A nanobody against topoisomerase 6 subunit A

The surface this binder covers is mostly helical, a mix of aromatic, aliphatic and polar side chains with loops alongside. It belongs to the Topo IIA-type catalytic domain of type 2 DNA topoisomerase 6 subunit A from Haloarcula marismortui. The binder is a nanobody of 116 residues.

Target sequence: PDTEEAREQLIDLAADFYDQFADGEVPTMTIPTRTKSNIVFDEDEQVWVYGDRNSTRSAKTISGAEKILKAVYTIDFLSQQLEEDRSSTLRELYYLSESWDLDEAQFNTQDESNNLIEDLEIVSDVKREDFHMRPEESGA

Starting nanobody: QLQLVESGGGLVQAGGSLRLSCTASGSIFLAGWFRQGPGKEREFVAVIGPLFGITYYVDSVKGRFTISRDNAKNTLYLQMNSLKSEDTAVYYCAADDARDLSRLYWGKGTRVTVSS

The predicted pose of the binder on its target:
Amino acid sequence: PDTEEAREQLIDLAADFYDQFADGEVPTMTIPTRTKSNIVFDEDEQVWVYGDRNSTRSAKTISGAEKILKAVYTIDFLSQQLEEDRSSTLRELYYLSESWDLDEAQFNTQDESNNLIEDLEIVSDVKREDFHMRPEESGA
Amino acid sequence: QLQLVESGGGLVQAGGSLRLSCTASGSIFLAGWFRQGPGKEREFVAVIGPLFGITYYVDSVKGRFTISRDNAKNTLYLQMNSLKSEDTAVYYCAADDARDLSRLYWGKGTRVTVSS
């Protein structure tokens, strides 16, 4: 159930891009702004969550296009990973991206892959473990 | 400027199959198929992600059509099975240029006619 739910959420994330593609529009991506001023307390769950402020990236800019490319490639990779019942660490994801066929889709740093996975957790409300992201093994 | 060339259309009897191809002049990101039937607006058919993990289809073709791609050849495919008269249309390949995602590029189309 968790694997099927996680794949469904990845499909839902991709659907926003695919709907934009189907309408012949330039892709955009909207995520919560990750700043202290956008953190609010959820009384019901007794946890801190991101509030109503969002950041939108558009393929009309170079930075926005690269973010969208990396996001779609990662969503696509995670969906395949779940389908094949495979797993990876954040470090492995970073190095795997070096084999992706489009340089602009590859992660330039470990921080980029970490941040993208965090973004995906936030927008999908799915924990990274349910995308089969394993924790890093502690240093030897 | 990205150029897309479709092939594989033709006349086929209902229940039959066709395989469409679309060759791109360069690297592509999101790629898919649209179609336009007689007297109708162009409609979405299918799209495929760059690593093939996600495919998405309009409901009317689910289970009958399969989209695929070969990135080494910059080629997109649409396998159409169990064809119906309602599938009669000009089929267009569409793709984002990997270097410029601000614009969607279109092929000239390939005609598919499904006879009853």

All structures and effects on binding here are computed predictions, not measurements. Residues are numbered sequentially along each chain, without an antibody numbering scheme. Each variant makes one mutation in the binder and is compared with the parent, meaning the best design up to that point.

Would S102I change how strongly the binder holds the target?

Result: No, predicted binding is essentially the same. Binder S102 only grazes target V26 and A59, while the larger, nonpolar isoleucine packs against both. The pairing is chemically reasonable, but added contact need not bring a benefit, and the parent keeps serine.

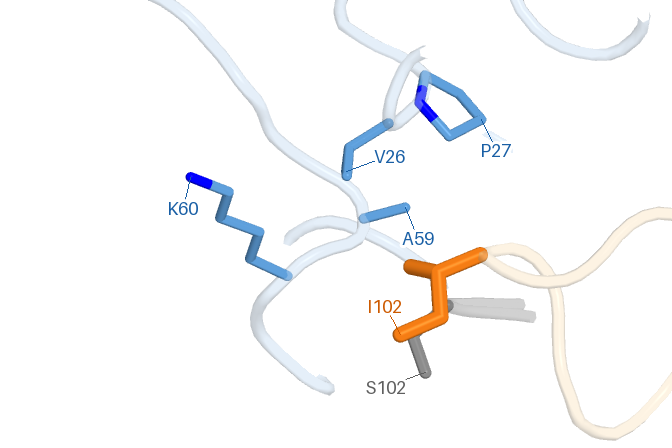
S102I, with the old side chain in gray, the new one in orange, and target V26, P27, A59 and K60 in blue. Here and below, any dashes link polar atoms that lie close in one sampled model; some don't hold up in repeat predictions, and the text doesn't count them.

Would the binder bind better or worse after F52H?

Result: Neither, binding is expected to be similar. Both phenylalanine and histidine meet target D76 through a backbone hydrogen bond, which probably explains why exchanging one ring for another matters little. The mutation is not kept.

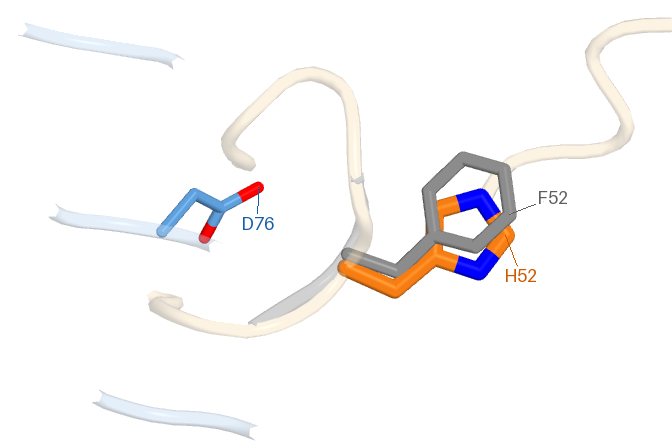
F52H beside target D76.

Does I54L strengthen or weaken the complex?

Result: It does neither in the prediction. Binder I54 lies against target A14, Y18, I75, D76 and S79. Leucine keeps the backbone hydrogen bonds to Y18 and D76 but packs only against S79, and binder G53 loses its backbone bond to that serine. Meanwhile, binder F52 settles against target D76, F77 and Q80, which may offset the losses. Isoleucine stays.

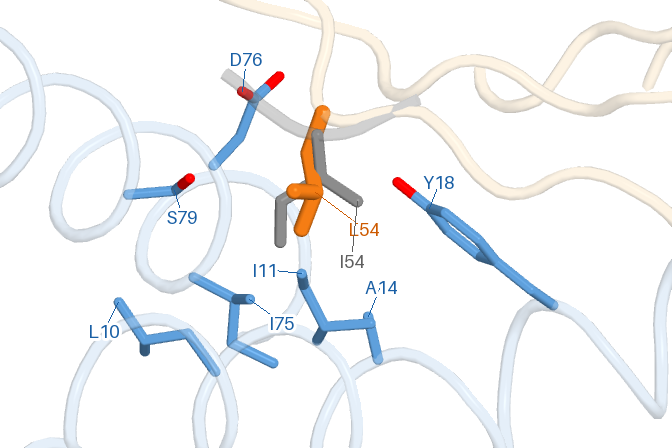
I54L among target L10, I11, A14, Y18, I75, D76 and S79.

Is F52G helpful, harmful or neutral?

Result: Helpful to predicted binding. The backbone hydrogen bond to target D76 survives removal of the ring. Elsewhere, binder Y56 gains contact with target A15 and binder R99 forms a salt bridge with target E104, while binder I54 stops packing against D76. Glycine allows backbone angles that other residues disfavor, so it may let this loop sit more comfortably on the helix. This variant becomes the parent.

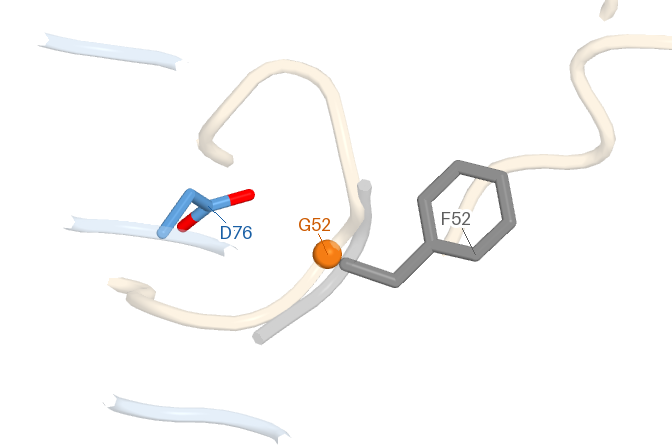
F52G beside target D76.

Does the A94G variant gain or lose affinity compared with the parent?

Result: Neither, predicted affinity is conserved. Alanine and glycine both make only marginal contact with target F21, so there seems to be little to lose. The salt bridge from binder R99 to target E104 disappears without an evident penalty, suggesting that it is not the main benefit of F52G. The parent retains A94.

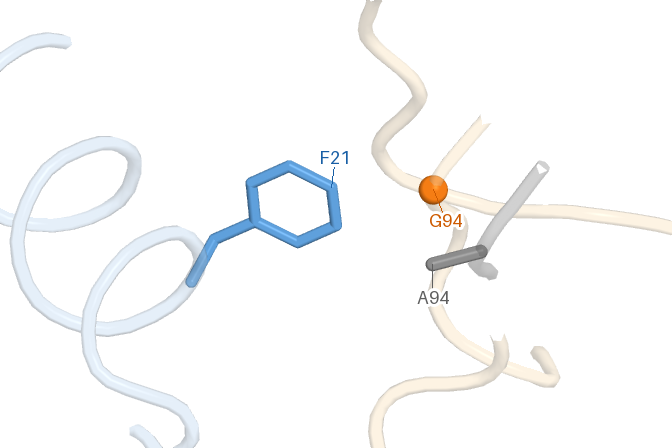
A94G near target F21.

Could D96Q cost the binder some of its grip on the target?

Result: No, the modelled grip tightens. Both side chains rest against target F21, but burying a charged aspartate beside a nonpolar ring is generally costly, and neutral glutamine plausibly suits the spot better. Binder S102 also comes to rest on target V26, while the contacts of binder Y56 with target A15 and binder R99 with target E104 are lost. D96Q joins F52G in the parent.

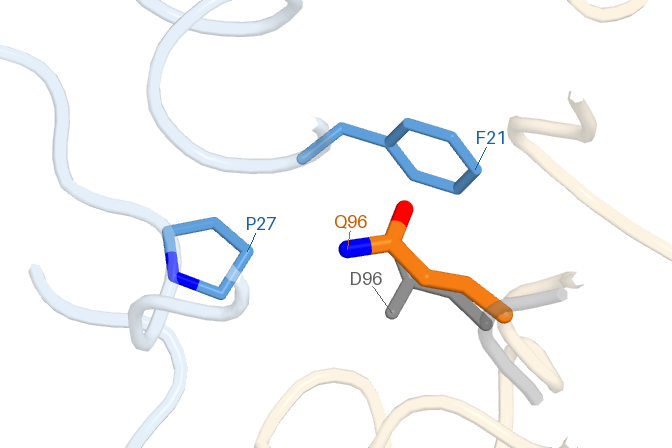
D96Q with target F21 and P27.

Would I54M leave the binder binding any differently from the parent?

Result: Yes, it is predicted to bind far more weakly. In this parent, binder I54 fits against target L10, I11, A14, Y18, I75 and S79. Methionine loses the packing with Y18 and I75, along with the backbone hydrogen bond to Y18. Farther away, binder A98, L101 and S102 lose contact with target L69, P27 and V26, respectively. Since leucine is tolerated in the starting design, the site may prefer a compact, branched side chain to a long, flexible one. The mutation is dropped.

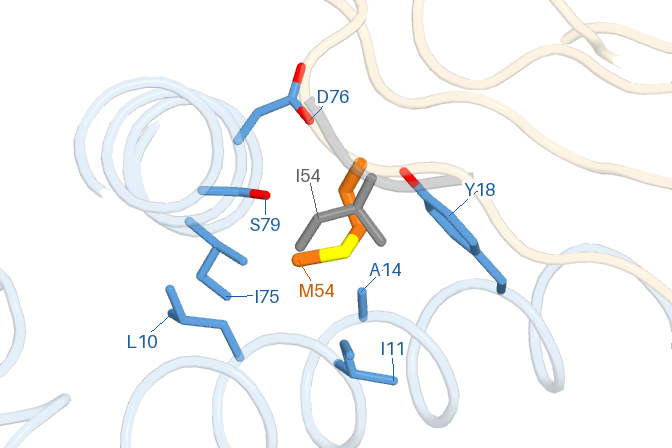
I54M among target L10, I11, A14, Y18, I75, D76 and S79.

Would binding be better or worse after G52I?

Result: Worse, according to the prediction. The backbone hydrogen bond to target D76 remains, and the contacts do not explain the decline. Glycine now compares favorably with both phenylalanine and isoleucine, while histidine resembles phenylalanine, a pattern consistent with a need for backbone freedom here. The parent keeps G52.

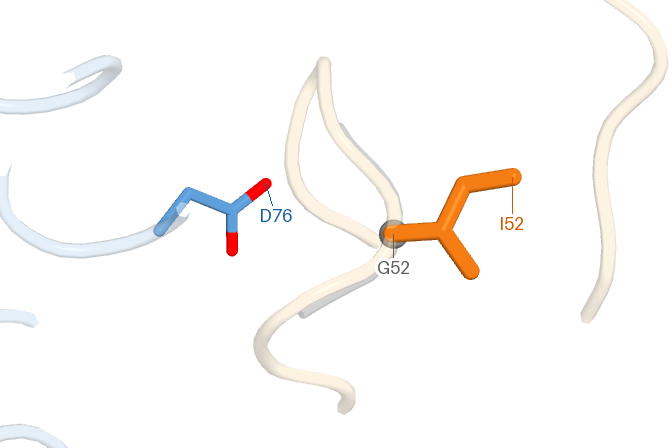
G52I beside target D76.

Does G32V make the complex stronger or weaker?

Result: Much weaker, as modelled. Binder G32 scarcely reaches target F21, whereas valine packs against it, and binder F29 gains contact with target F17. However, binder F34 loses its contact with F21, and target Y18 loses both the packing of binder Y56 and the backbone hydrogen bond with binder I54. The space left by glycine probably lets the target's aromatic rings seat against the surrounding binder residues. Glycine stays.

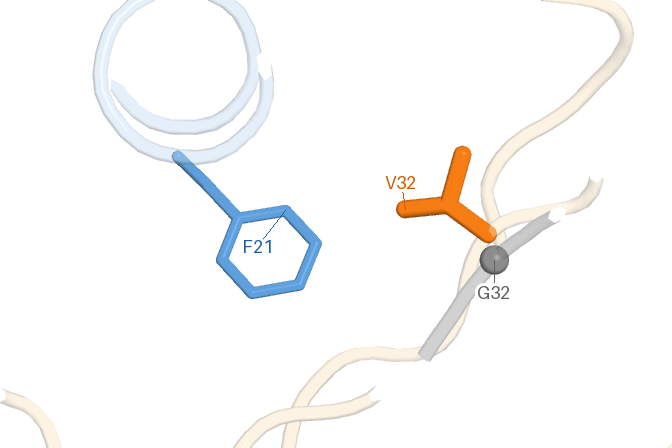
G32V next to target F21.

How does L51D rate: does it help, hurt or make no difference?

Result: It hurts predicted binding severely. Binder L51 packs against target Y73, D76, F77 and W100, a largely aromatic patch. Aspartate preserves the backbone hydrogen bonds to target D76 and Q80, but gives up the packing and puts a negative charge close to that of D76. Lost nonpolar contact and charge repulsion probably both contribute. The parent is unchanged.

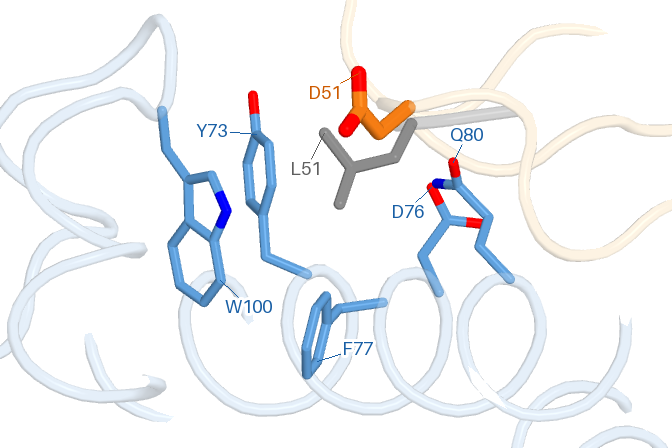
L51D with target Y73, D76, F77, Q80 and W100.

Is affinity gained or lost in the F29Y variant?

Result: A great deal of predicted affinity is lost. Binder F29 sits against target L69, V72, Y73 and L102. Tyrosine keeps all but L102 and adds a hydrogen bond to the backbone of target I68, while binder L101 and S102 lose their packing with target P27 and V26. The extra hydroxyl may be hard to accommodate in this nonpolar site, costing more in fit and lost hydration than its bond repays. Phenylalanine is retained.

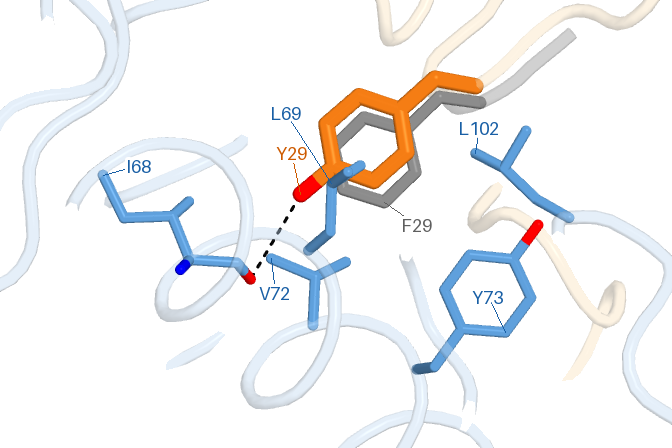
F29Y with target I68, L69, V72, Y73 and L102.

Could I48F loosen the binder's grip?

Result: Yes, the computed grip loosens. Neither side chain has more than a glancing contact with target Y18, so direct contacts do not account for this. Binder L30 loses contact with target F17, as does binder A98 with target L69, which suggests that the bulkier ring acts indirectly by shifting the nanobody's own packing. The parent keeps I48.

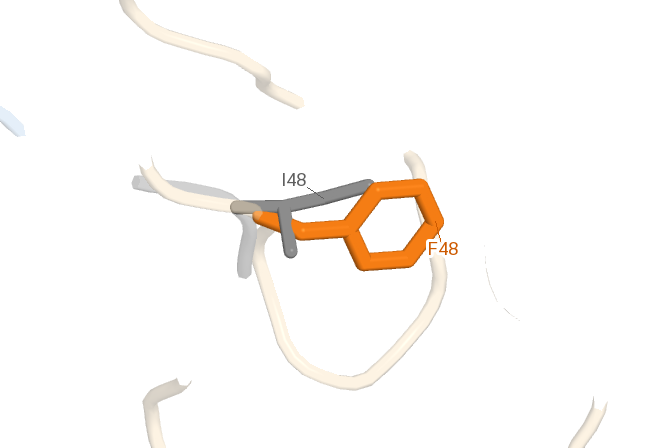
I48F, with no target residue close enough to be drawn.

Would I54S make any difference to binding?

Result: Yes, binding is expected to be weaker. Serine keeps the backbone hydrogen bonds to target Y18 and D76, still touches Y18, and adds hydrogen bonds to target D76 and S79. It gives up isoleucine's packing with target L10, I11, A14, I75 and S79, and binder G53, A98 and S102 lose contacts too. The new polar bonds apparently cannot replace the nonpolar fit, though they may explain why the loss is smaller than with methionine. Isoleucine remains in the parent.

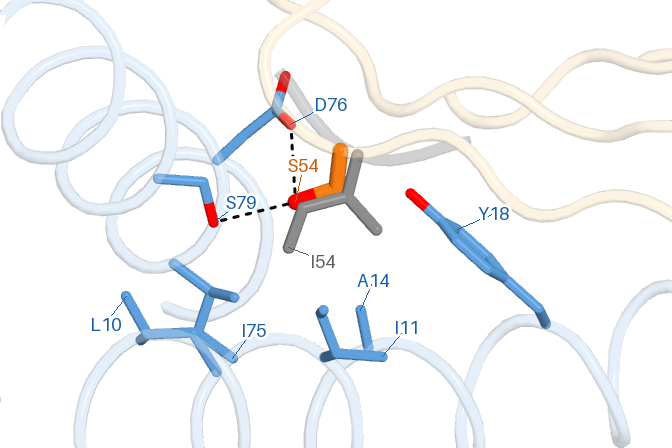
I54S among target L10, I11, A14, Y18, I75, D76 and S79.

Would the binder fare better or worse with L51Y?

Result: Worse, as predicted binding declines. Tyrosine retains leucine's partners, adds packing with target Q80 and forms a hydrogen bond to target W100. Elsewhere, though, binder I54, L101 and S102 lose contact with target L10, P27 and V26, respectively. The larger ring may gain its local contacts by disturbing how the rest of the binder sits. The penalty is smaller than with aspartate, but leucine stays.

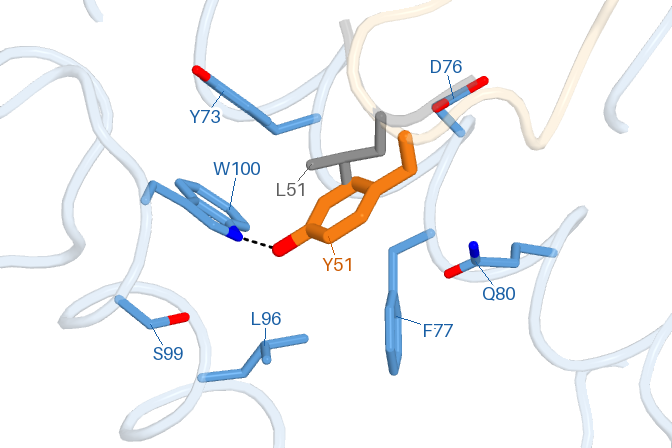
L51Y with target Y73, D76, F77, Q80, L96, S99 and W100.

Does G53Q strengthen or weaken the complex with the target?

Result: It strengthens the modelled complex. Binder G53 makes backbone hydrogen bonds to target R7, D76 and S79. Glutamine keeps only the bond to D76 but lays its side chain across target D76, S79 and Q80. Binder L51 gives up its backbone bond to target Q80 and its contact with target W100. A long, neutral, polar side chain plausibly suits this polar stretch of helix well enough to outweigh those losses. G53Q is carried forward.

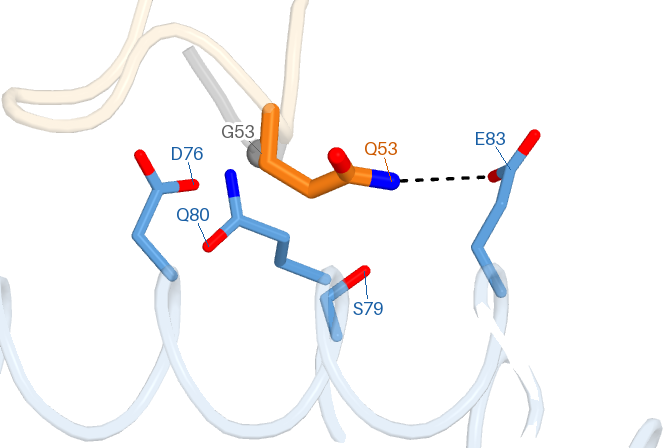
G53Q with target D76, S79, Q80 and E83.

The best design overall combines F52G, G53Q and D96Q. It is predicted to bind far better than the starting nanobody, and its interface is modelled with confidence.

Final nanobody: QLQLVESGGGLVQAGGSLRLSCTASGSIFLAGWFRQGPGKEREFVAVIGPLGQITYYVDSVKGRFTISRDNAKNTLYLQMNSLKSEDTAVYYCAAQDARDLSRLYWGKGTRVTVSS

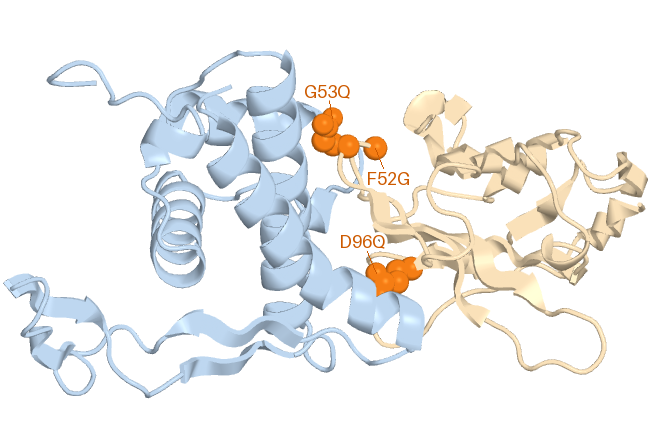
The whole final complex, with the target in pale blue, the binder in pale orange and the side chains that differ from the start as orange spheres.

Against this target, the predictions favor a binder that covers the nonpolar helical surface while offering its backbone to target D76. Binder residues 51 to 54 supply those hydrogen bonds, and each has its own preference: leucine at 51 against target Y73 and F77, glycine at 52, glutamine at 53 along target S79 and Q80, and a branched aliphatic residue at 54, where isoleucine reaches target I11, A14, Y18 and I75. Binder position 29 favors phenylalanine against target L69, V72 and Y73.

Target Y18 and F21 are covered between them by binder L30, F34, V47, Y56 and L104, although no variant tests those positions. Near target F21, the predictions favor leaving room with glycine at binder position 32 and using neutral glutamine instead of aspartate at 96. The changes tried at binder positions 94 and 102 make little difference.

The predictions disfavor an acid or a large ring at binder position 51, isoleucine at 52, methionine or serine at 54, a hydroxyl on the ring at 29, and added bulk at 32 or 48. Several of these add a local contact while others are lost elsewhere, so a mutation is best judged by the predicted fit of the whole interface.